# Interface edits in a nanobody directed at an anti-restriction nuclease

The target is an anti-restriction nuclease with the sequence: MSGIENNICYQPLTWIGEGHYAQRVIVCAANKYILNNGEELIIPCVRHANPVLSTQLNVLKEAGVLDKVHCLPNNQGFIDQYYNWWSREDAYIIAKHADQIDYERNGHDRDLFSEGLY

The starting binder is a nanobody, numbered sequentially along its chain: QVQLVESGGGLVQAGGSLRLSCAASGSISSADSMGWYRQAPGKQRELVATIHGPSNTEYADSVKGRFTISRDNAKNTVYLQMNSLKPEDTAVYYCRHGELRAGRSTSYWGQGTQVTVSS

Predicted complex (target, then binder):
Amino acid sequence: MSGIENNICYQPLTWIGEGHYAQRVIVCAANKYILNNGEELIIPCVRHANPVLSTQLNVLKEAGVLDKVHCLPNNQGFIDQYYNWWSREDAYIIAKHADQIDYERNGHDRDLFSEGLY
Amino acid sequence: QVQLVESGGGLVQAGGSLRLSCAASGSISSADSMGWYRQAPGKQRELVATIHGPSNTEYADSVKGRFTISRDNAKNTVYLQMNSLKPEDTAVYYCRHGELRAGRSTSYWGQGTQVTVSS
């Protein structure tokens, strides 16, 4: 746990009131793209390398929204049940806390891979 | 709502250093992205650096190795350490907070702080 009362493994439930938290769970892989205007686009996926990726990225490129057709490894992350995006390293911490990881299939001791979840 | 206040800009000689700060008020999630953008006169605003969550960082190629982004969640503050400054780094630097909720992306921007690097 780092920082004052900040534990990334828990989601504050502010709509209920102070002091209410839910354990985060990692739901699926998600690629993050930084668009030409500086905004972020999060695209959930089954796995970071997937058969529809080039088609989706080419549509965005043709629209002038995105120049790159690759997701950089640093931006290959995951979403939780509240649609927050987490890097592989942070998602590993969350998924470990929620007891979601098949460690043999994940094959890495600090980064989460989708094979470790499903 | 989130309000962002930048500080730390100024005039500096080429090769010098500056540290920008951006203090956020209001509701900030540790899951959110924060970052720095810059805009020089007559140019479009461009990404300088981002940090997503506690540790995931990304930098523009033009600043890699010279600039470092960091955040202090206890203070709701993001920093940009700028070393080996060049005249090309002269710009207004804007702090950004990015919030993605239920398929909706919302950006909050600070007022900007001027950085001027003299040759």

All structures described here, and all gains and losses in binding, are computational estimates rather than measurements.

1. If the binder undergoes Ser29Thr, Thr50Ile, Ser55Met and Ser105His, its complex with the target is predicted to form far less readily than that of the starting design. Ser55 in CDR2 originally hydrogen bonds to target Asp90, which methionine cannot do, while the other edited positions have little or no contact. The variant has no reliable modelled placement, so the loss of this bond is only a possible cause.

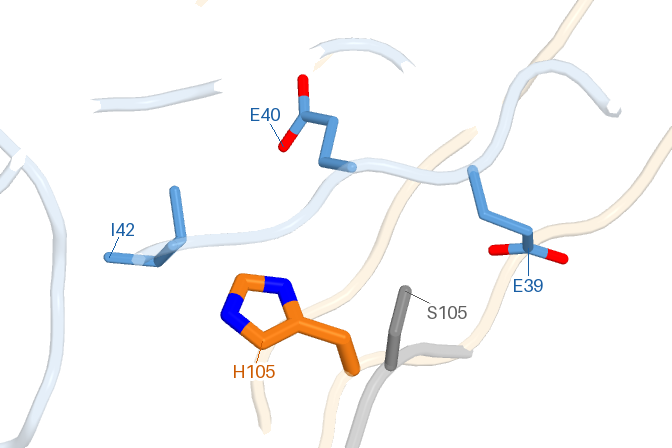
Ser105His is shown with the old side chain in gray, the new one in orange, and target Glu39, Glu40 and Ile42 in blue. Throughout, dashed lines are the polar contacts of just the one model drawn; the text goes by what most predictions agree on, which may be fewer bonds.

2. The edits are Glu58Pro, Leu100Ala, Arg101Tyr and Ser107Glu, and the predicted hold on the target is much looser than at the start. Beforehand, Glu58 in CDR2 hydrogen bonds to target Asn75, while in CDR3 Leu100 rests against target Ile42 and Ser107 hydrogen bonds to target Glu39. The new contacts are uncertain, but proline removes a polar group, alanine shrinks a hydrophobic surface, and glutamate may bring like charges together.

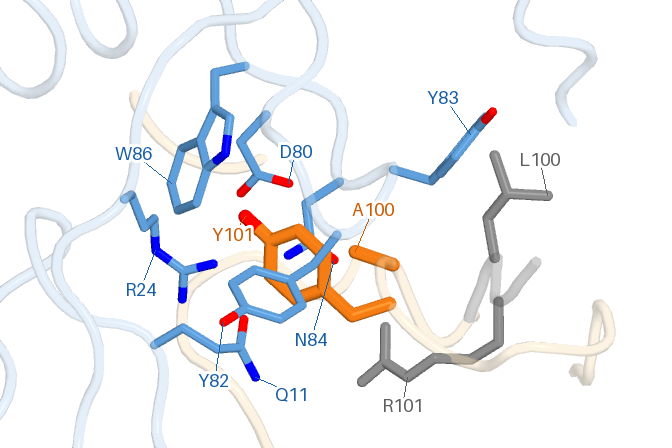
Leu100Ala and Arg101Tyr are overlaid on the earlier pose, with target Tyr82, Tyr83, Asn84 and Trp86.

3. For binding to the target, the combination of Ser29Tyr, Thr50Leu, Glu58Phe and Arg96Asn is predicted to be strongly detrimental. Phenylalanine cannot reproduce the hydrogen bond from binder Glu58 to target Asn75. Arg96 in CDR3 only grazes target Gly38, Glu39 and Glu40, but its positive charge may complement that acidic stretch. No dependable structure emerges to distinguish these possibilities.

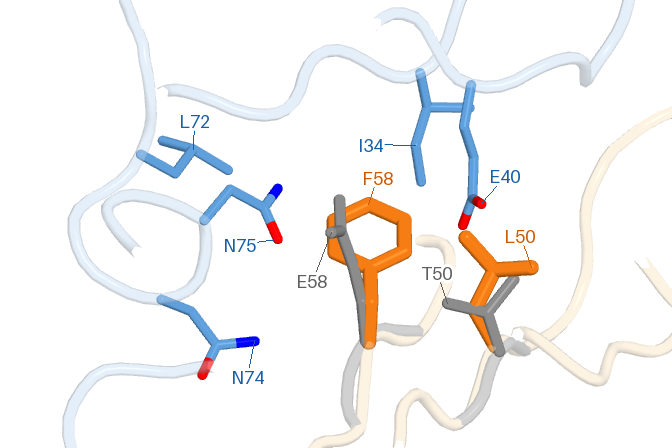
Glu58Phe and Thr50Leu are superimposed on the earlier pose, with target Ile34, Leu72, Asn74 and Asn75.

4. Once Pro54His, Asn56Leu, Glu58Asn and Ser105Lys are made, the modelled interaction is severely undermined. In the starting CDR2, Pro54 lies against target Ile8 and Asp90, and Asn56 hydrogen bonds to target Lys32 and Asn74 while contacting Trp85 and Ser87. Leucine resembles asparagine in size but lacks its amide, so it may leave those polar partners unsatisfied. The variant's own arrangement is unresolved.

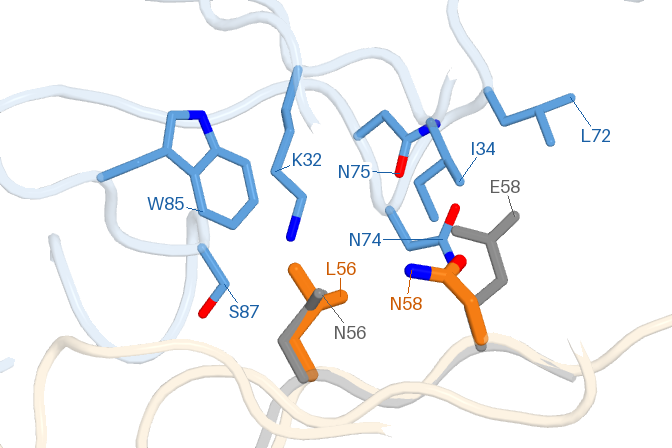
Asn56Leu and Glu58Asn appear with target Lys32, Asn74, Asn75, Trp85 and Ser87.

5. If the binder acquires Gly53Arg and Glu58Ala, the complex is expected to form much less readily. Gly53 in CDR2 makes only a glancing contact with target Asp90. An arginine might attract that carboxylate, but it also adds bulk and restricts the loop's backbone, while alanine at position 58 gives up the bond to target Asn75. Either edit could be responsible, and the variant cannot be positioned with confidence.

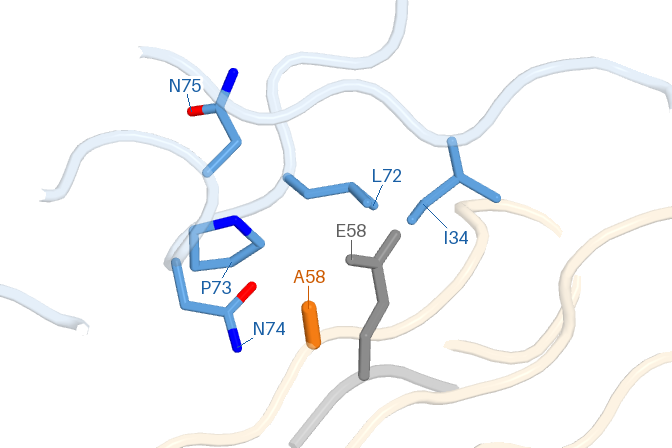
Glu58Ala appears with target Ile34, Leu72, Pro73, Asn74 and Asn75.

6. This variant carries Ser29Trp, Pro54Ser, Glu58Trp and Ser107Lys, and its computed hold on the target is far looser. The binder loses the proline ring that meets target Ile8, along with the side chains that hydrogen bond to target Asn75 and Glu39. The bulky tryptophans may also be hard to accommodate, although there is no trustworthy model in which to check.

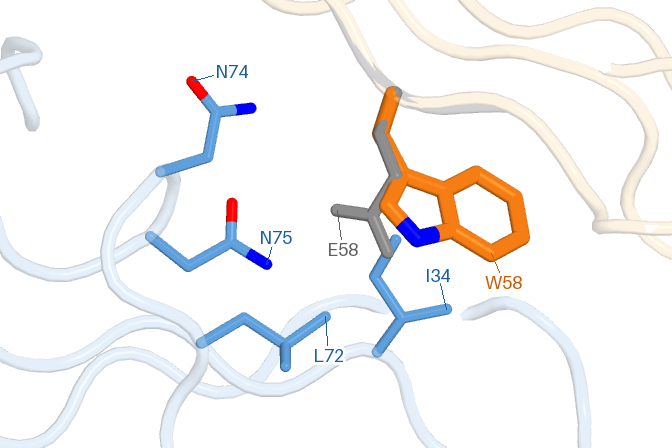
Glu58Trp is laid onto the earlier pose, with target Ile34, Leu72, Asn74 and Asn75.

7. For predicted binding, the pair Pro54Tyr and Arg96Gly is highly detrimental. Tyrosine puts a large aromatic ring where a compact residue meets target Ile8 and Asp90, and glycine removes the positive charge near target Glu39 and Glu40. Crowding in CDR2 and a more flexible base for CDR3 are both plausible, but the bound geometry is undetermined.

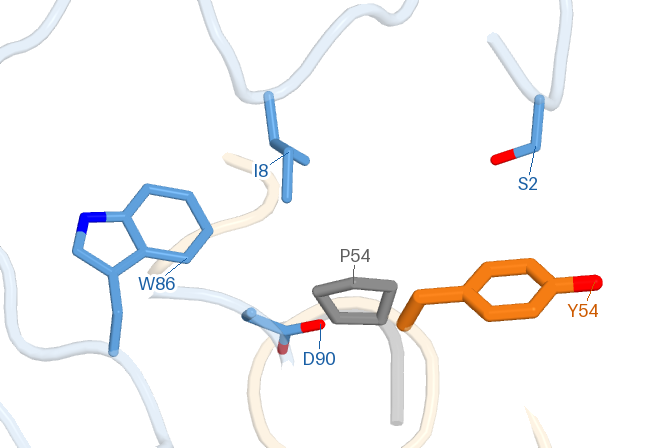
Pro54Tyr is overlaid on the earlier pose, with target Ser2, Ile8, Trp86 and Asp90.

8. With Arg96Lys and Ser107Lys in the binder, predicted binding goes down sharply. Before the edits, Arg96 brushes the target's acidic stretch and Ser107 hydrogen bonds to target Glu39. Lysines would seem to suit this region, so the old contacts do not explain the result, and no new ones can be assigned. The starting sequence remains the best design so far.

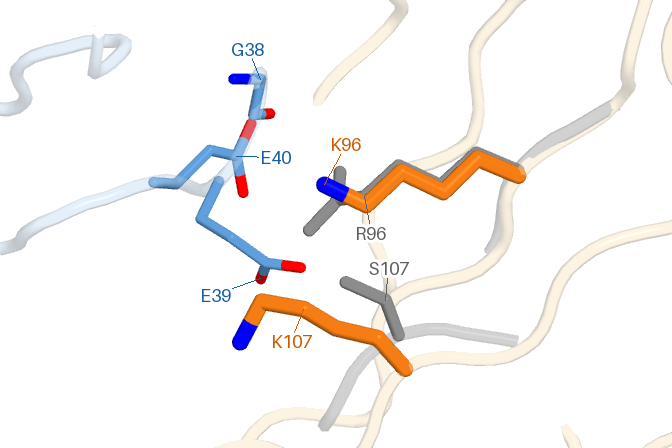
Arg96Lys and Ser107Lys are superimposed on the earlier pose, with target Gly38, Glu39 and Glu40.

9. Once Ser30Ile and Glu58Asp are made, the predicted interaction is strengthened. In CDR1, Ser30 hardly reaches target Ile8 and Trp86, whereas isoleucine settles against Ile8 in a hydrophobic pairing. The shorter acid at position 58 exchanges the hydrogen bond to target Asn75 for one to Asn74 and also contacts target Leu72. Together these changes appear to outweigh the loss of the bond between binder Ser55 and target Asp90. Both edits are carried forward.

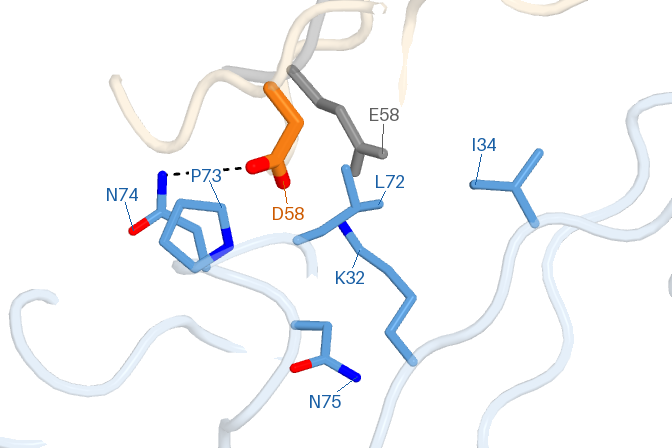
Glu58Asp appears with target Leu72, Pro73, Asn74 and Asn75.

10. If Ile30Thr, Ser33His, Pro54His and Asn56Leu are made in this new best design, predicted binding falls steeply. Threonine offers target Ile8 less hydrophobic surface, and Ser33 in CDR1 loses the hydroxyl that bonds to target Glu40. The CDR2 edits replace residues lying against target Ile8, Asp90, Trp85 and Ser87. That same pair occurs in variant 4, which likewise lacks a credible placement, but it is accompanied by other edits both times.

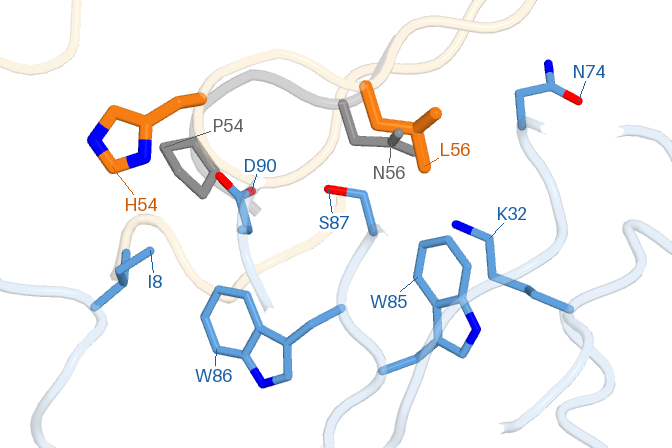
Pro54His and Asn56Leu appear with target Ile8, Trp85, Ser87 and Asp90.

11. If the binder undergoes Ile30Ser, Ser33Gln, Ser55Trp and Leu100Tyr, the complex is predicted to form far less readily. Returning to serine probably surrenders the contact with target Ile8, and glutamine may be too long to preserve the bond to target Glu40. Binder Ser55 and Leu100 touch the target only lightly in the best design so far, but that need not mean there is room for aromatic rings. The new interface cannot be defined.

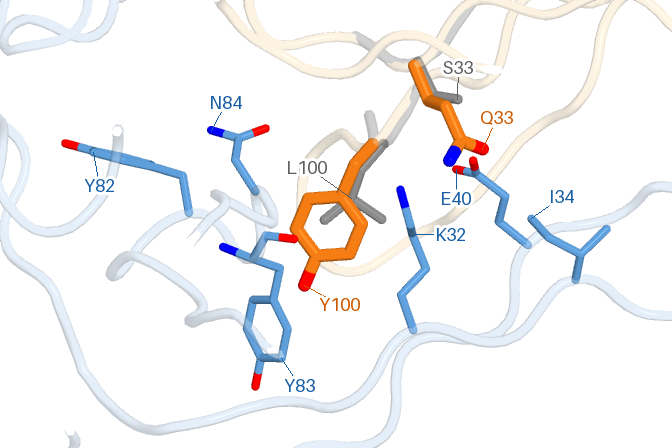
Leu100Tyr and Ser33Gln are laid onto the earlier pose, with target Lys32, Glu40, Tyr83 and Asn84.

12. The edits are Ile30Gln, His52Gln, Pro54Val and Ser107Lys, and the predicted hold on the target is tighter. Gln30 still meets target Ile8. In CDR2, Gln52 loses the histidine's bond to target Lys32 but stays against Trp85 and bonded to its backbone. Val54 keeps the contact with target Ile8 and adds a backbone hydrogen bond to target Asp90, plausibly because it has the amide hydrogen that proline lacks. Binder Ser55 now bonds to Asp90 through both backbone and side chain and contacts target Glu89. Lys107 trades the serine's bond to target Glu39 for a salt bridge with Glu40. Binder Ser33, Tyr37 and Thr57 lose hydrogen bonds, but Arg96 now pairs with target Glu40, and CDR3 residues 100 to 102 run along the target strand from Tyr83 to Trp85. All four edits are kept, with no single one isolated as the cause. Ser107Lys also occurs in variants 6 and 8, so it can belong to either a loss or a gain.

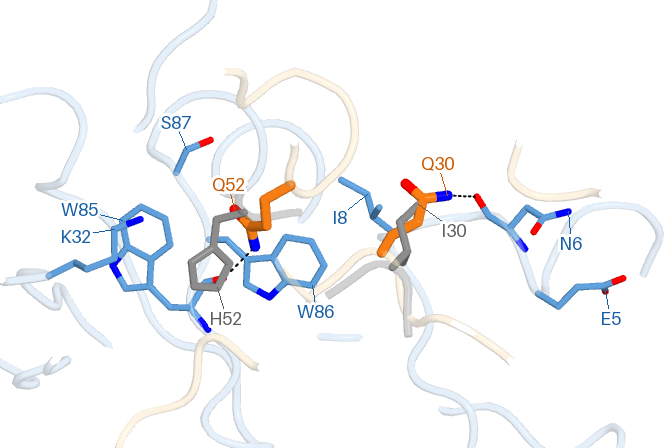
His52Gln and Ile30Gln appear with target Ile8, Lys32, Trp85 and Trp86.

13. For binding to the target, Val54Ile with Leu100Phe is predicted to be very detrimental. Ile54 preserves the contact with target Ile8 and the backbone bond to Asp90. Leu100, however, had been nestled among target Glu40, Ile42 and Trp85, bonded backbone to backbone with Trp85, and phenylalanine makes no lasting contact at all. The salt bridge from binder Arg96 also disappears, as do the contact of Ser55 with target Glu89 and its backbone bond to Asp90. This suggests that the rigid ring fits poorly in the leucine's place and disturbs the wider interface.

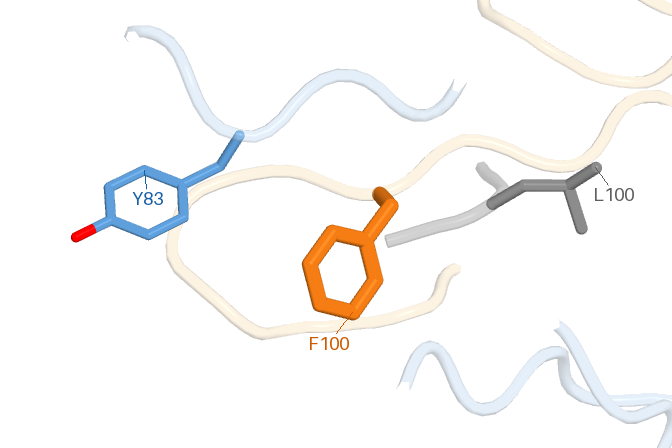
Leu100Phe is shown with target Tyr83, with the old binder laid onto the new pose.

14. Once Arg96His, Leu100Tyr, Arg101Ile and Ala102Asp are made, the computed interaction is greatly weakened. All four CDR3 positions are engaged in the best design so far. Besides the Arg96 salt bridge and the Leu100 contacts, Arg101 lies along target Tyr83 and hydrogen bonds to Asn84, while Ala102 touches target Pro44 and pairs with the Tyr83 backbone. No reliable complex is obtained, but a mostly neutral histidine is a poor substitute in a salt bridge, and aspartate probably suits the nonpolar Pro44 badly.

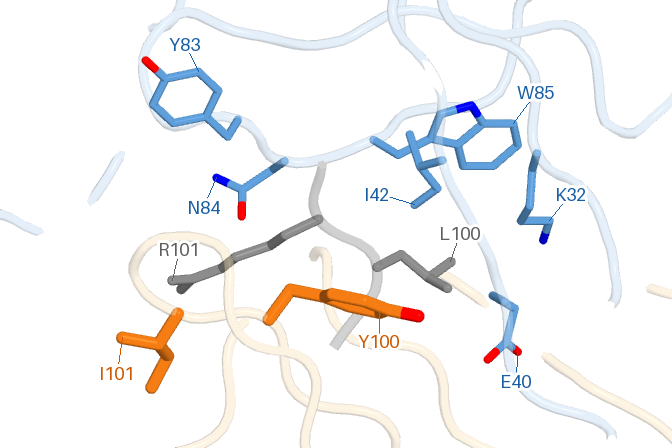
Leu100Tyr and Arg101Ile are overlaid on the earlier pose, with target Glu40, Ile42, Tyr83, Asn84 and Trp85.

15. If Ser29Tyr, Val54Ile, Arg96Tyr and Arg101Val are made in the binder, expected binding drops by a large margin. Ser29 in CDR1 only skims target Arg24, and isoleucine retains the valine's contacts in variant 13. The likelier costs are in CDR3, where tyrosine cannot form the salt bridge to target Glu40 and the valine side chain cannot hydrogen bond to target Asn84. This remains an inference, as the variant's orientation is uncertain.

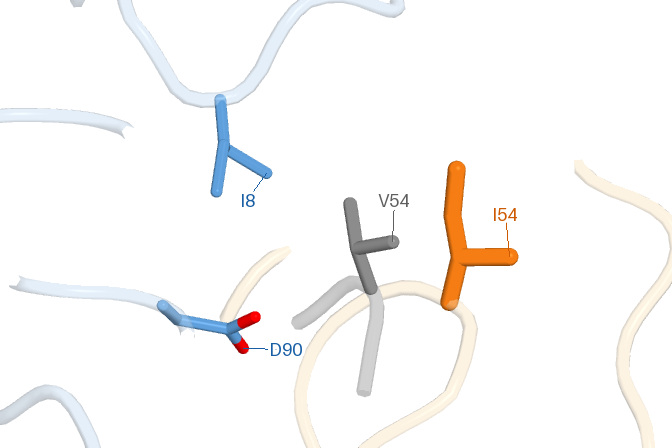
Val54Ile is superimposed on the earlier pose, with target Ile8 and Asp90.

16. If the binder undergoes Gln30Ile, Val54Ile, Arg101Lys and Ala102Val, its complex with the target is predicted to form more readily. Both isoleucines meet target Ile8, and the backbone bond from position 54 to target Asp90 persists. Lys101 stays against target Tyr83 and Asn84, though without the arginine's hydrogen bond. The clearest gain is at Val102, which keeps its bond to the target Tyr83 backbone and reaches beyond Pro44 to target Ile42, Ile79 and Tyr83, while binder Leu100 relinquishes Ile42. The branched side chain probably fills this hydrophobic patch better than alanine, although its effect is not isolated. The presence of Val54Ile here also points to Leu100Phe as the likelier problem in variant 13. All four edits are carried forward.

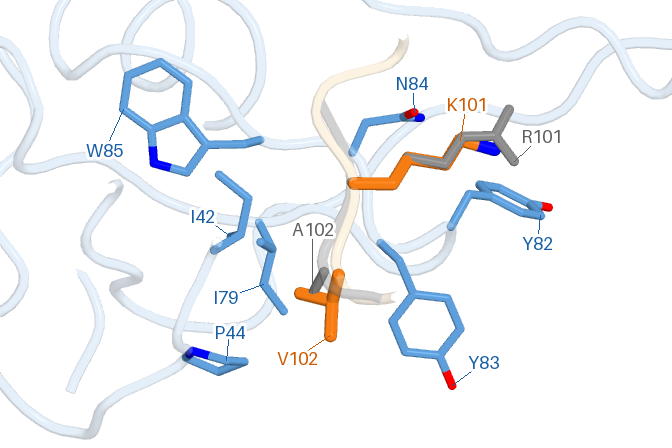
Ala102Val and Arg101Lys appear with target Ile42, Pro44, Ile79, Tyr83 and Asn84.

17. This variant carries Ile30Glu, Gly53Ser, Ile54Pro and Ser55Thr, and its modelled hold is much looser than that of the best design so far. Glu30 still reaches target Ile8, but binder positions 53 and 54 lose steady contact, and Thr55 only grazes target Asn74 and Glu89. The hydrogen bonds to target Asp90 vanish, as might be expected when proline removes a backbone donor and both its neighbours grow. A restored bond from framework Tyr37 to the target Gly38 backbone does not compensate.

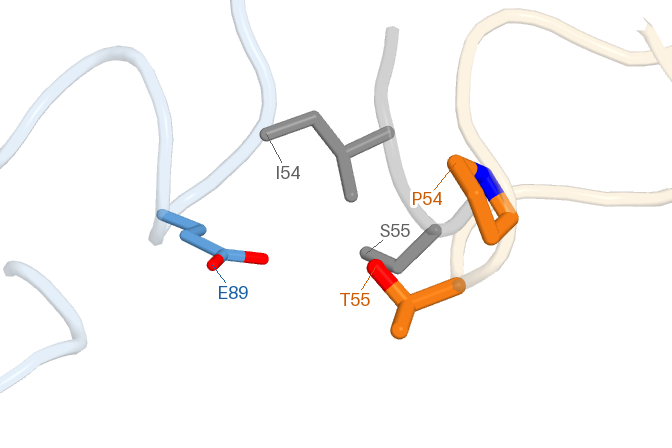
Ser55Thr and Ile54Pro are shown with target Glu89, with the old binder laid onto the new pose.

18. For predicted binding, the set Gly53Asp, Ile54Tyr, Ser55Gly and Arg96Tyr is strongly detrimental. The original CDR2 residues face target Asp90, where a new aspartate could be repelled and glycine has no hydroxyl to offer. Tyr54 may be too large beside target Ile8, and Tyr96 lacks the charge that pairs with target Glu40. Without a well-defined complex, these costs cannot be weighed against one another.

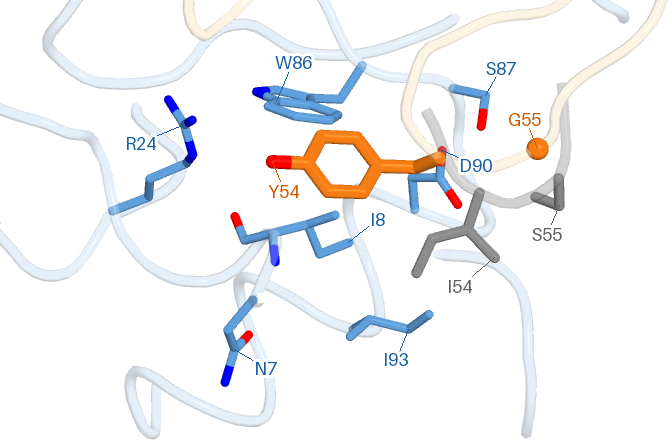
Ile54Tyr and Ser55Gly are overlaid on the earlier pose, with target Ile8, Trp86, Asp90 and Ile93.

19. Once Ile30Tyr and Ser55Pro are made, the interaction is predicted to be severely undermined. Tyr30 keeps the contact with target Ile8 and extends to Asn6. Pro55 has neither a hydroxyl nor a backbone amide hydrogen, and it loses the serine's bonds to target Asp90 and its contact with Glu89, which is the more likely source of the decline. Framework Tyr37 and Leu47 gain contacts with target Gly38 and Ile34, respectively, without making up the difference.

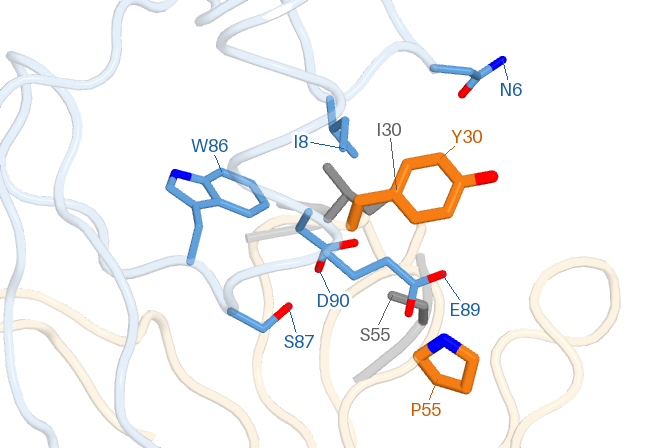
Ile30Tyr and Ser55Pro appear with target Asn6, Ile8, Glu89 and Asp90.

The best design overall is variant 16, which has a confidently modelled interface and is predicted to bind far better than the starting design. Its net edits are Ser30Ile, His52Gln, Pro54Ile, Glu58Asp, Arg101Lys, Ala102Val and Ser107Lys.

Its sequence is: QVQLVESGGGLVQAGGSLRLSCAASGSISIADSMGWYRQAPGKQRELVATIQGISNTDYADSVKGRFTISRDNAKNTVYLQMNSLKPEDTAVYYCRHGELKVGRSTKYWGQGTQVTVSS

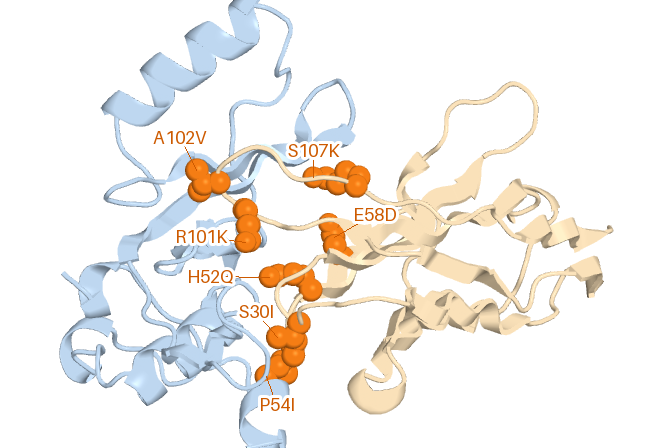
The final complex is shown with the target in pale blue, the binder in pale orange, and the side chains that differ from the start as orange spheres.

The predictions favor a binder that hydrogen bonds to the backbone of the target strand around Tyr83 and Trp85 and flanks those bonds with aliphatic side chains. In CDR3, this means leucine at position 100 against target Lys32, Glu40 and Trp85, a long side chain such as lysine at 101 along target Tyr83 and Asn84, and valine at 102 in the patch formed by target Ile42, Pro44, Ile79 and Tyr83. Arginine at binder position 96 supplies the charge for target Glu40.

In CDR2, the favored residues are glutamine at 52 for the target Trp85 backbone, glycine at 53, valine or isoleucine at 54, serine at 55, and asparagine at 56 beside target Ser87. This lets positions 54 and 55 donate hydrogen bonds to Asp90 on the target helix. In CDR1, Ile30 joins Ile54 against target Ile8, a contact that glutamine can also make, and Ala31 sits against target Asn84 and Trp86. Binder Asp58 and Lys107 are retained but are not among the main final contacts, so their value is less certain.

The predictions disfavor proline at binder positions 54 and 55, aromatic rings at 54 and 100, and replacement of Gly53, Ser55 or Arg96. Because every variant combines several edits, these preferences are inferred from recurring patterns. They are best supported where the modelled contacts change along with the outcome, at target Asp90 and along the strand that CDR3 follows.